Mutating a nanobody against an LRAT domain-containing protein

The target was an LRAT domain-containing protein from Rotaria sordida, possibly a single domain of it.

Target sequence: MGNSVSYASNAMSAEEKHEWLQSVQPGDIIMFKRGLSIYWAIYVGNGKVIHFSGACLDIGGRIIEEEIWDVIGQHKARVHNGRDDRWNPLPPEEIVQRARYALETSERNLSLRNSEHFAIYCRYGQMNNAQLIFLAD

Starting nanobody, numbered sequentially along the chain: QVQLQESGGGLVQAGGSLRLSCAASGSLLISYNTTWYRQAPGKQREWVATMVNVDYMLYASSVEGRFTLSRDNAKNTVYLQMNSLKPEDTAVYYCNLYQSRDQYWGQGTQVTVSS

Structure prediction before any mutation:
Amino acid sequence: MGNSVSYASNAMSAEEKHEWLQSVQPGDIIMFKRGLSIYWAIYVGNGKVIHFSGACLDIGGRIIEEEIWDVIGQHKARVHNGRDDRWNPLPPEEIVQRARYALETSERNLSLRNSEHFAIYCRYGQMNNAQLIFLAD
Amino acid sequence: QVQLQESGGGLVQAGGSLRLSCAASGSLLISYNTTWYRQAPGKQREWVATMVNVDYMLYASSVEGRFTLSRDNAKNTVYLQMNSLKPEDTAVYYCNLYQSRDQYWGQGTQVTVSS
Repeated sequence: MGNSVSYASNAMSAEEKHEWLQSVQPGDIIMFKRGLSIYWAIYVGNGKVIHFSGACLDIGGRIIEEEIWDVIGQHKARVHNGRDDRWNPLPPEEIVQRARYALETSERNLSLRNSEHFAIYCRYGQMNNAQLIFLAD
Repeated sequence: QVQLQESGGGLVQAGGSLRLSCAASGSLLISYNTTWYRQAPGKQREWVATMVNVDYMLYASSVEGRFTLSRDNAKNTVYLQMNSLKPEDTAVYYCNLYQSRDQYWGQGTQVTVSS
């Protein structure tokens, strides 16, 4: 069963933002819709996400931590754990630990190609070659 | 185990100021969203303000511009500075910590604003 959560945006009231943040759990995948573009991150609590930045421009990229509201900007985001029906998610604490470890060792070689690959790696574990082909560029 | 102690409440004249404290033991406040709620007699509990982190705070419209959140990491304490107090701010103020569905509540501190 897939998850569908309403979109959040900076246009929401402060109380709506507070309530939306309480509904998001560490380890959740956050999908950002920026016009026609889709961008992905891991929610790590305290209003922060960790994500693979610059994937389309950099070989290897850079893992960074940012305020979720800064990443949302003038666009919108929601929780998107839709692959939970097909793949078994790791425990939330392990998902966050994977994201934080990647942040701490961002100069080490991780075989990641874009923000979606990073989010999938964190939530579902190590990907093999077949899984990487399935996710597309 | 996490324990919270609110303090700083009291009786104050309208227009005055108070600073509430929420001191935590058993865990670091930096690991949680810290929220203040208040409840006046006969009314439902009202959200007042949330420190999502030191760079991002949310305030109810009724208190924005008058109340300010801050944190002292060395003392493991979050503060609510309440200025320009009004009689309608009279309530018991509760500190709440929230992380990953875990919630912790303090016992509350009374704030009374007289005319």

Every structure and every change in binding described here was predicted by computation, and none was measured.

Candidate 1. S100G gave a large predicted gain. In the nanobody's CDR3, Ser100 had only grazed the target's Gln25 and Pro26. Glycine made similarly light contact but also reached Gln22 and Val24, and the neighboring nanobody residue, Gln99, now rested against Pro26. With no side chain and a freer backbone, glycine probably let CDR3 settle closer to this target loop. The candidate became the incumbent, the best design so far and the base for further mutations.

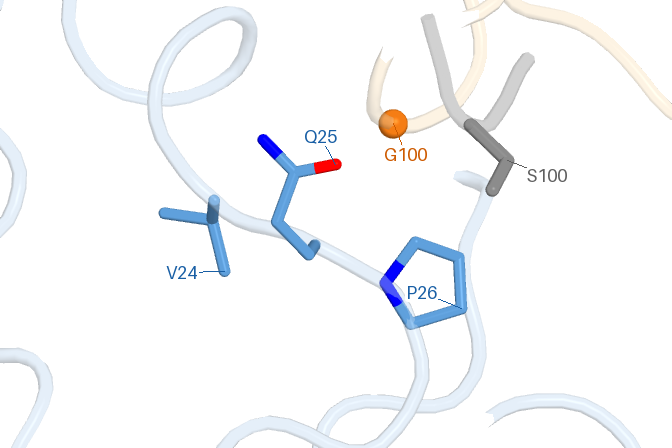
S100G beside the target's Val24, Gln25 and Pro26, with the old side chain in gray, the new residue in orange and target residues in blue. Only one of the repeated predictions is pictured each time, with dashes for its possible hydrogen bonds; the discussion ignores those that don't recur across predictions.

Candidate 2. Q99R left predicted binding essentially unchanged. Arginine lay against the target's Pro26 just as glutamine had, suggesting that either long side chain could supply this CDR3 contact. The nanobody's Tyr56 picked up a hydrogen bond to the target's Lys17, and its Arg101 leaned on Gln25, but these brought no net benefit. The incumbent stayed.

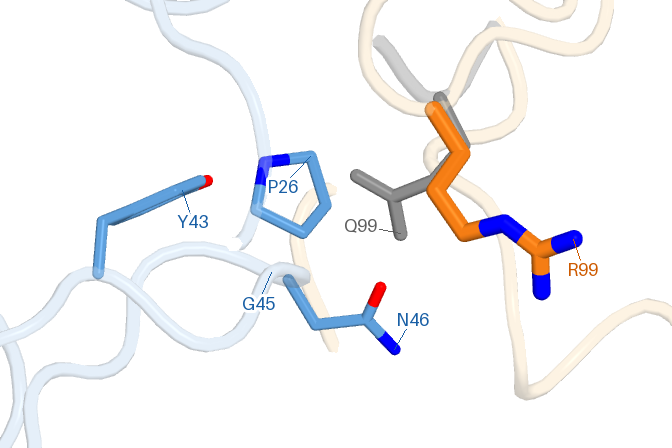
Q99R with the target's Pro26, Tyr43, Gly45 and Asn46.

Candidate 3. With S31D came a large predicted loss. Serine and aspartate alike merely brushed the target's Asn46 from CDR1, but the surroundings changed. The nanobody's Asn33 and the Val52 backbone lost their hydrogen bonds to Asn46, while the Ile30 backbone gained one. The new carboxylate may have disturbed how the loops gathered around that asparagine. The mutation was dropped.

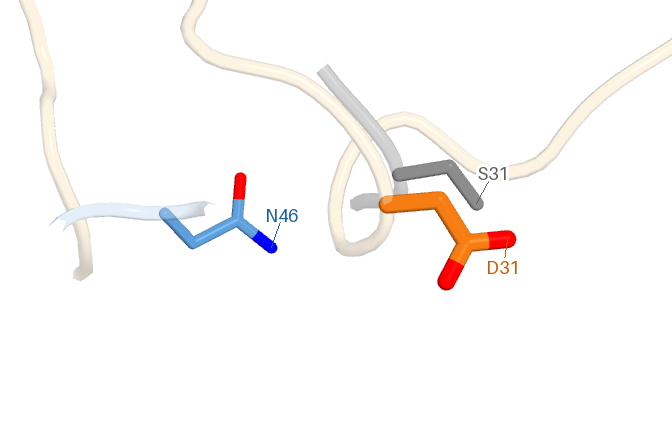
S31D near the target's Asn46.

Candidate 4. Y56L+Y98R produced a large predicted loss. In the incumbent, Tyr56 in CDR2 lay against the target's Trp69, while Tyr98 in CDR3 pressed on the target's Gln22 and hydrogen-bonded to its backbone. The candidate could not be placed reliably on the target, so its contacts were unknown. Removing both aromatic rings plausibly cost too much packing, though neither mutation could be blamed individually.

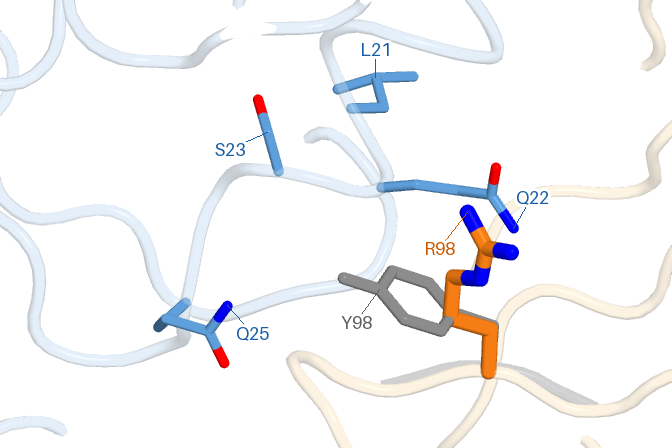
Y98R laid onto the incumbent's pose, with the target's Leu21, Gln22, Ser23 and Gln25.

Candidate 5. A large predicted loss followed N33D+Y56V. The nanobody's Asn33, in CDR1, had hydrogen-bonded to the target's Asn46, and aspartate cannot donate a hydrogen bond as an amide can. Valine at 56 offered much less surface for the target's Trp69. Either might have mattered, but no dependable model of the complex emerged, and the pair was discarded.

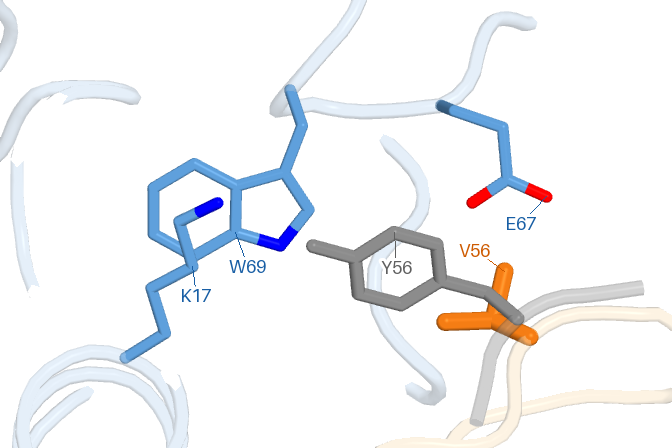
Y56V superimposed on the incumbent's pose, with the target's Lys17, Glu67 and Trp69.

Candidate 6. Y56W, on its own, led to a large predicted loss. Tryptophan kept an aromatic side chain where tyrosine had met the target's Trp69, yet the binding mode became uncertain. Aromatic character was evidently not enough. Perhaps the larger ring did not fit, or the hydroxyl was missed, but there were no reliable contacts to decide the matter.

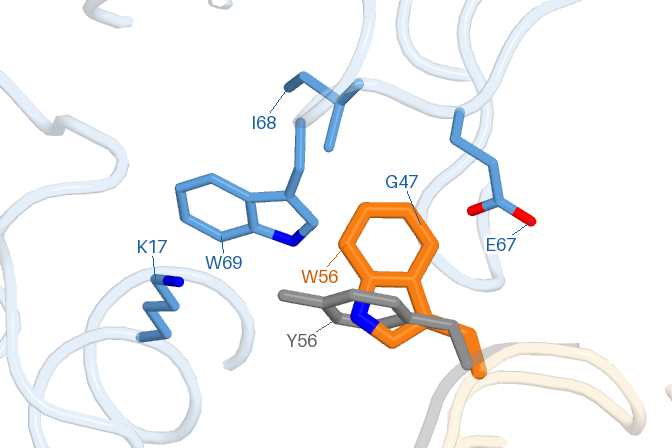
Y56W laid onto the incumbent's pose, among the target's Lys17, Gly47, Glu67, Ile68 and Trp69.

Candidate 7. For Y56I, the predicted loss was large. Here the contacts could be read: isoleucine gave up the target's Trp69 and sat against Glu67 instead. A hydrocarbon side chain has no hydrogen bond to offer a carboxylate, so this was probably a poor exchange. The incumbent kept its tyrosine.

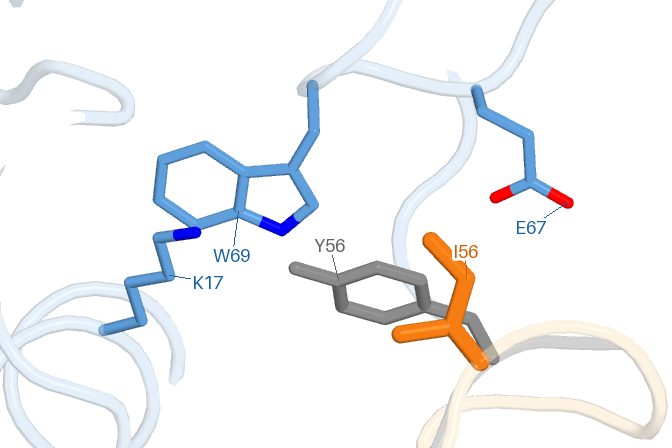
Y56I with the target's Lys17, Glu67 and Trp69.

Candidate 8. V52I+N53H resulted in a large predicted loss. In CDR2, Val52 had nestled against the target's Leu21 and Asn46 and made a backbone hydrogen bond to Asn46. Its neighbor Asn53 had linked the target's Asn46 backbone and Glu67 by hydrogen bonds. Histidine might not reproduce that geometry, and isoleucine added bulk, but with no trustworthy pose the cause stayed open.

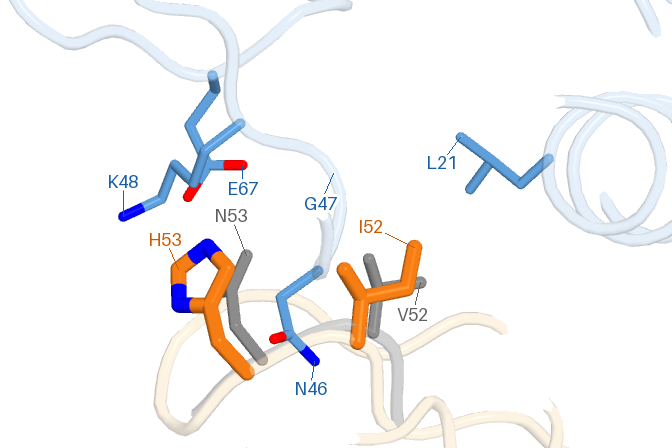
V52I+N53H placed on the incumbent's pose, with the target's Leu21, Asn46, Gly47, Lys48 and Glu67.

Candidate 9. I30L made no appreciable difference to predicted binding. Both isomers sat at the fringe of the interface in CDR1, scarcely reaching the target's Asn46, which suggested that their shape mattered little. The nanobody's Tyr32 lost a backbone hydrogen bond to Asn46 at no evident cost. The incumbent was retained.

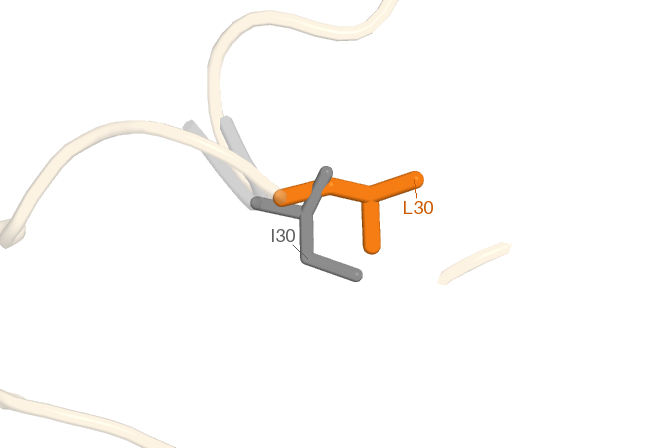
I30L, with no target residue close enough to be drawn.

Candidate 10. The pair Y98L+G100T brought a large predicted loss. Leucine removed the ring and hydroxyl that had engaged the target's Gln22, while threonine put a branched side chain where glycine had skimmed Gln22 and the loop from Val24 to Pro26. CDR3 may have lost both packing and room. No convincing complex was predicted, and the two effects could not be separated.

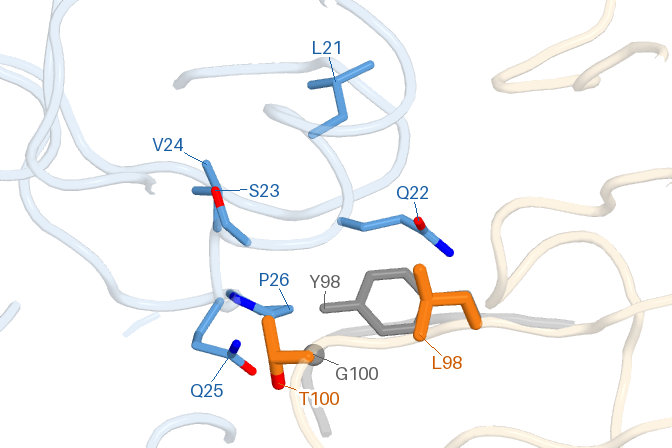
Y98L+G100T laid onto the incumbent's pose, beside the target's Leu21, Gln22, Ser23, Val24, Gln25 and Pro26.

Candidate 11. I30S+Y98F yielded a clear predicted gain. Serine at 30 remained as peripheral to the target's Asn46 as isoleucine had been. Phenylalanine at 98 gave up the hydrogen bond to the target's Gln22 backbone but spread its contact across His18, Leu21 and Gln22, along one face of a helix. The nanobody's Tyr56 also gained a hydrogen bond to the target's Lys17. Broader nonpolar packing was a plausible explanation, although neither mutation was tested alone. Both were carried forward in the new incumbent.

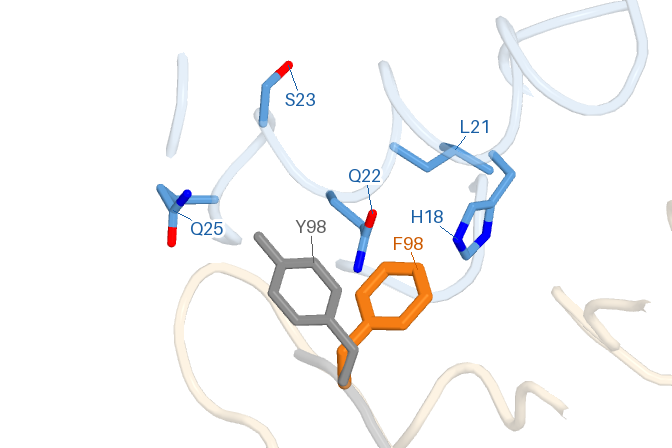
Y98F with the target's His18, Leu21, Gln22, Ser23 and Gln25.

Candidate 12. Predicted binding held level with V52L. Leucine kept the contact with the target's Leu21 and the backbone hydrogen bond to Asn46, while shifting its packing from Asn46 to Gly47. Elsewhere, the nanobody's Ser30 gained a backbone hydrogen bond to Asn46, and its Tyr56 and Gln99 met the target's Glu67 and Gly45, respectively. Against that, Tyr56 lost its bond to the target's Lys17, and Phe98 slipped off Leu21. The changes appeared to cancel, and valine stayed.

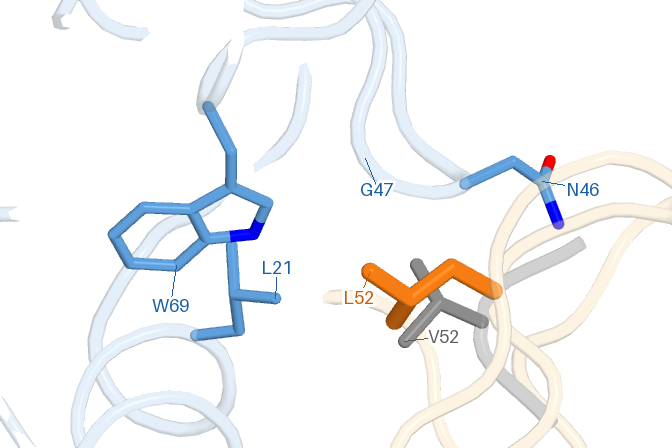
V52L among the target's Leu21, Asn46, Gly47 and Trp69.

Candidate 13. Y56T+Q99R brought neither a predicted gain nor a loss. Threonine surrendered tyrosine's contacts with the target's Lys17 and Trp69 but hydrogen-bonded to Glu67, while arginine at 99 again rested on Pro26. The nanobody's Val52 let go of the target's Asn46 as its Ser30 backbone bonded to it. Unlike isoleucine, threonine had a hydroxyl for Glu67, which may explain why it was tolerated, though help from Arg99 could not be excluded. The incumbent stood.

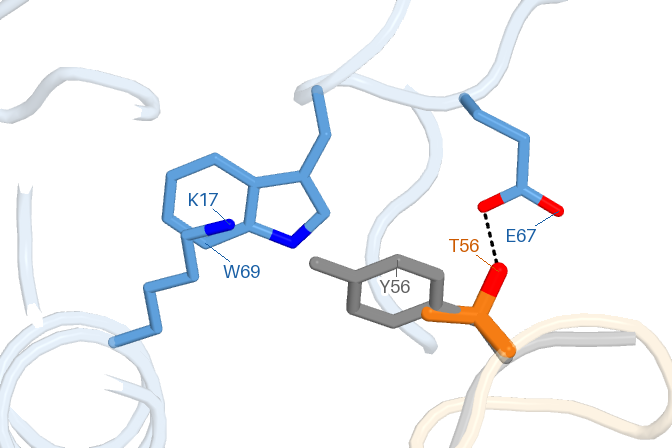
Y56T with the target's Lys17, Glu67 and Trp69.

Candidate 14. T50L+V52T incurred a large predicted loss. Leucine at 50 in CDR2 removed the hydroxyl that had hydrogen-bonded to the target's His18, and threonine at 52 introduced one where valine had packed against the target's Leu21. Each position thus received a polarity that seemed ill matched to its partner. That remained an inference, since the mutations came together and the pose was unresolved.

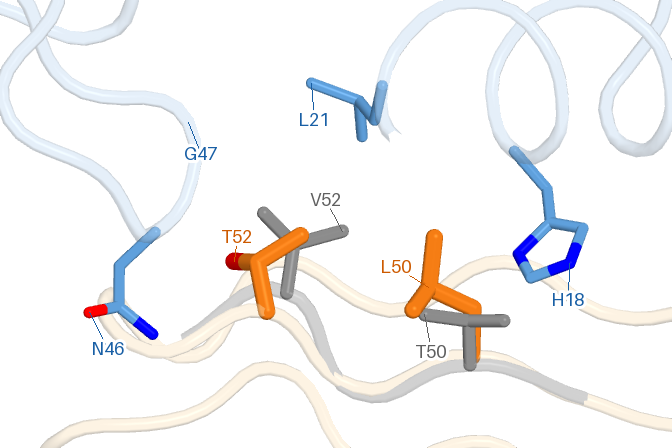
T50L+V52T superimposed on the incumbent's pose, with the target's His18, Leu21, Asn46 and Gly47.

Candidate 15. The outcome of S31D+N33E was a large predicted loss. It put acidic side chains into CDR1 near the target's Asn46 and replaced Asn33, which had hydrogen-bonded to that residue. No reliable placement was found. Because S31D had already been costly alone in an earlier incumbent, this said little about glutamate at 33 itself.

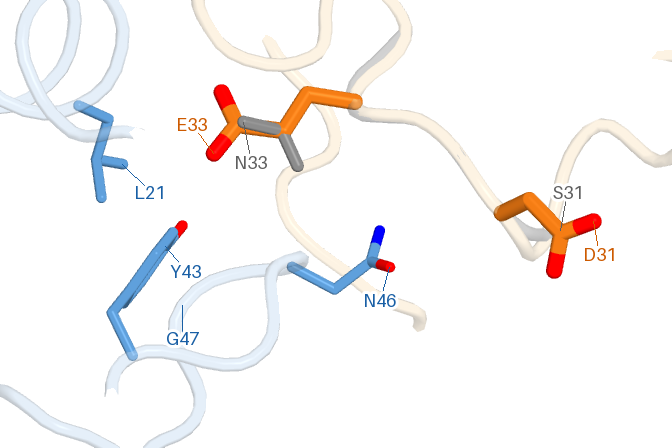
S31D+N33E laid onto the incumbent's pose, with the target's Leu21, Tyr43, Asn46 and Gly47.

Candidate 16. T35K caused a large predicted loss. The compact Thr35 of CDR1 had sat against the target's His18. With lysine there, the nanobody was modelled in a different pose, forming a salt bridge to the target's Glu94, outside the original site. A long, charged side chain probably could not be accommodated against His18, and the salt bridge did not make up for the move. The mutation was set aside.

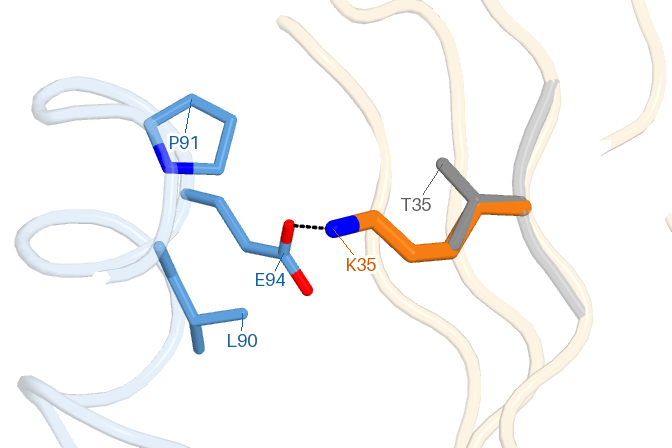
T35K with the target's Leu90, Pro91 and Glu94, the old nanobody laid onto the new pose.

Candidate 17. Y56T+F98P registered a large predicted loss. Threonine at 56 again traded the target's Lys17 and Trp69 for a hydrogen bond to Glu67. Proline at 98 barely reached Gln22, abandoning phenylalanine's spread along the target helix. Further along CDR3, Gln99 lost the target's Pro26, and Arg101 lost its backbone hydrogen bond to Gln25. Since Y56T had been tolerated in candidate 13, proline was the likelier cause, through lost surface and a constrained backbone.

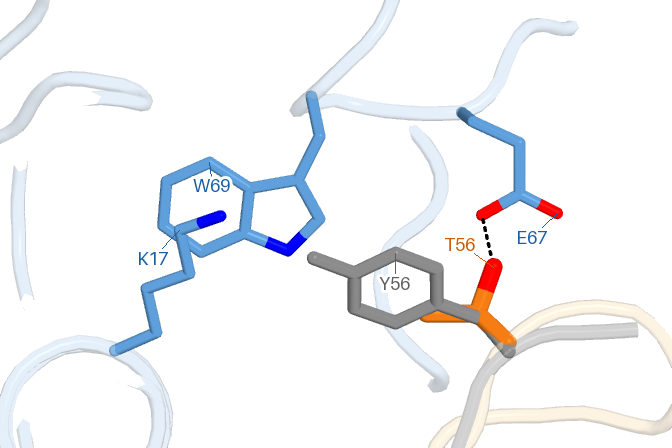
Y56T beside the target's Lys17, Glu67 and Trp69.

Candidate 18. L58P+G100T gave a large predicted loss. Leu58 in CDR2 had covered the target's Ala14, Lys17 and His18. Proline would shorten that reach and could distort the nanobody's backbone, while threonine at 100 again put bulk beside the target loop around Gln25. Without a credible pose, the responsibility could not be divided.

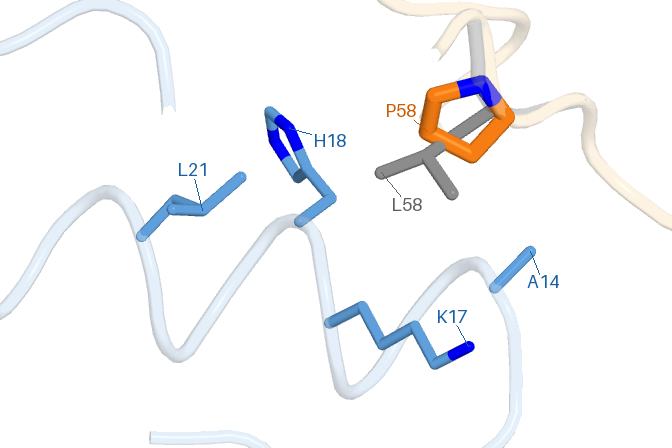
L58P laid onto the incumbent's pose, with the target's Ala14, Lys17, His18 and Leu21.

The best design overall was candidate 11, carrying I30S+Y98F+S100G. It showed a large predicted gain over the starting nanobody, and its interface was modelled with confidence.

Final sequence: QVQLQESGGGLVQAGGSLRLSCAASGSLLSSYNTTWYRQAPGKQREWVATMVNVDYMLYASSVEGRFTLSRDNAKNTVYLQMNSLKPEDTAVYYCNLFQGRDQYWGQGTQVTVSS

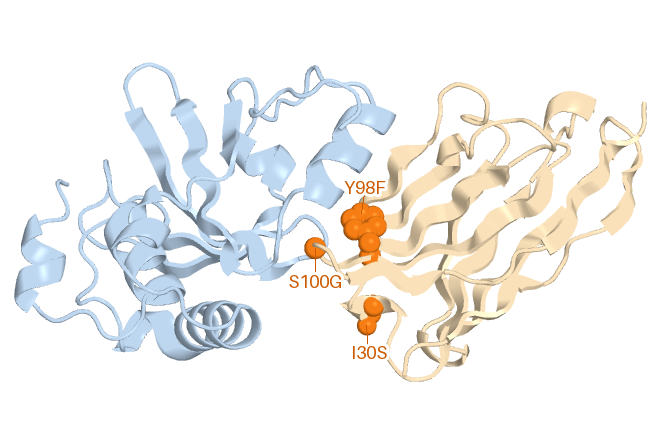
The whole final complex, with the target in pale blue, the nanobody in pale orange and the side chains that differ from the start as orange spheres.

What the predictions favored, first, was close coverage of the target helix bearing His18. The nanobody's Tyr37, Trp47 and Thr50 hydrogen-bonded to that histidine, while a compact Thr35 and the nonpolar Trp47, Leu58 and Phe98 packed along the helix. The framework residues Tyr37 and Trp47 were never varied, so their importance rested on contacts alone. In CDR3, the preferred combination was an aromatic ring at 98, glutamine or arginine at 99 against the target's Pro26, and glycine at 100, the only mutation to give a predicted gain by itself.

Around the target's Asn46, the favored designs kept neutral hydrogen-bonding side chains at nanobody positions 33 and 53, with valine or leucine at 52 against the target's Leu21. Position 30 accepted several residues. Position 56 seemed to need a polar partner: tyrosine could reach the target's Lys17 while packing on Trp69, and threonine, alongside Arg99, could bond to Glu67.

The predictions argued against aspartate at nanobody position 31, lysine at 35, and isoleucine or tryptophan at 56. More tentatively, because these came only in pairs, they disfavored acids at 33, leucine at 50, threonine at 52 or 100, proline at 58, and giving up the ring at 98.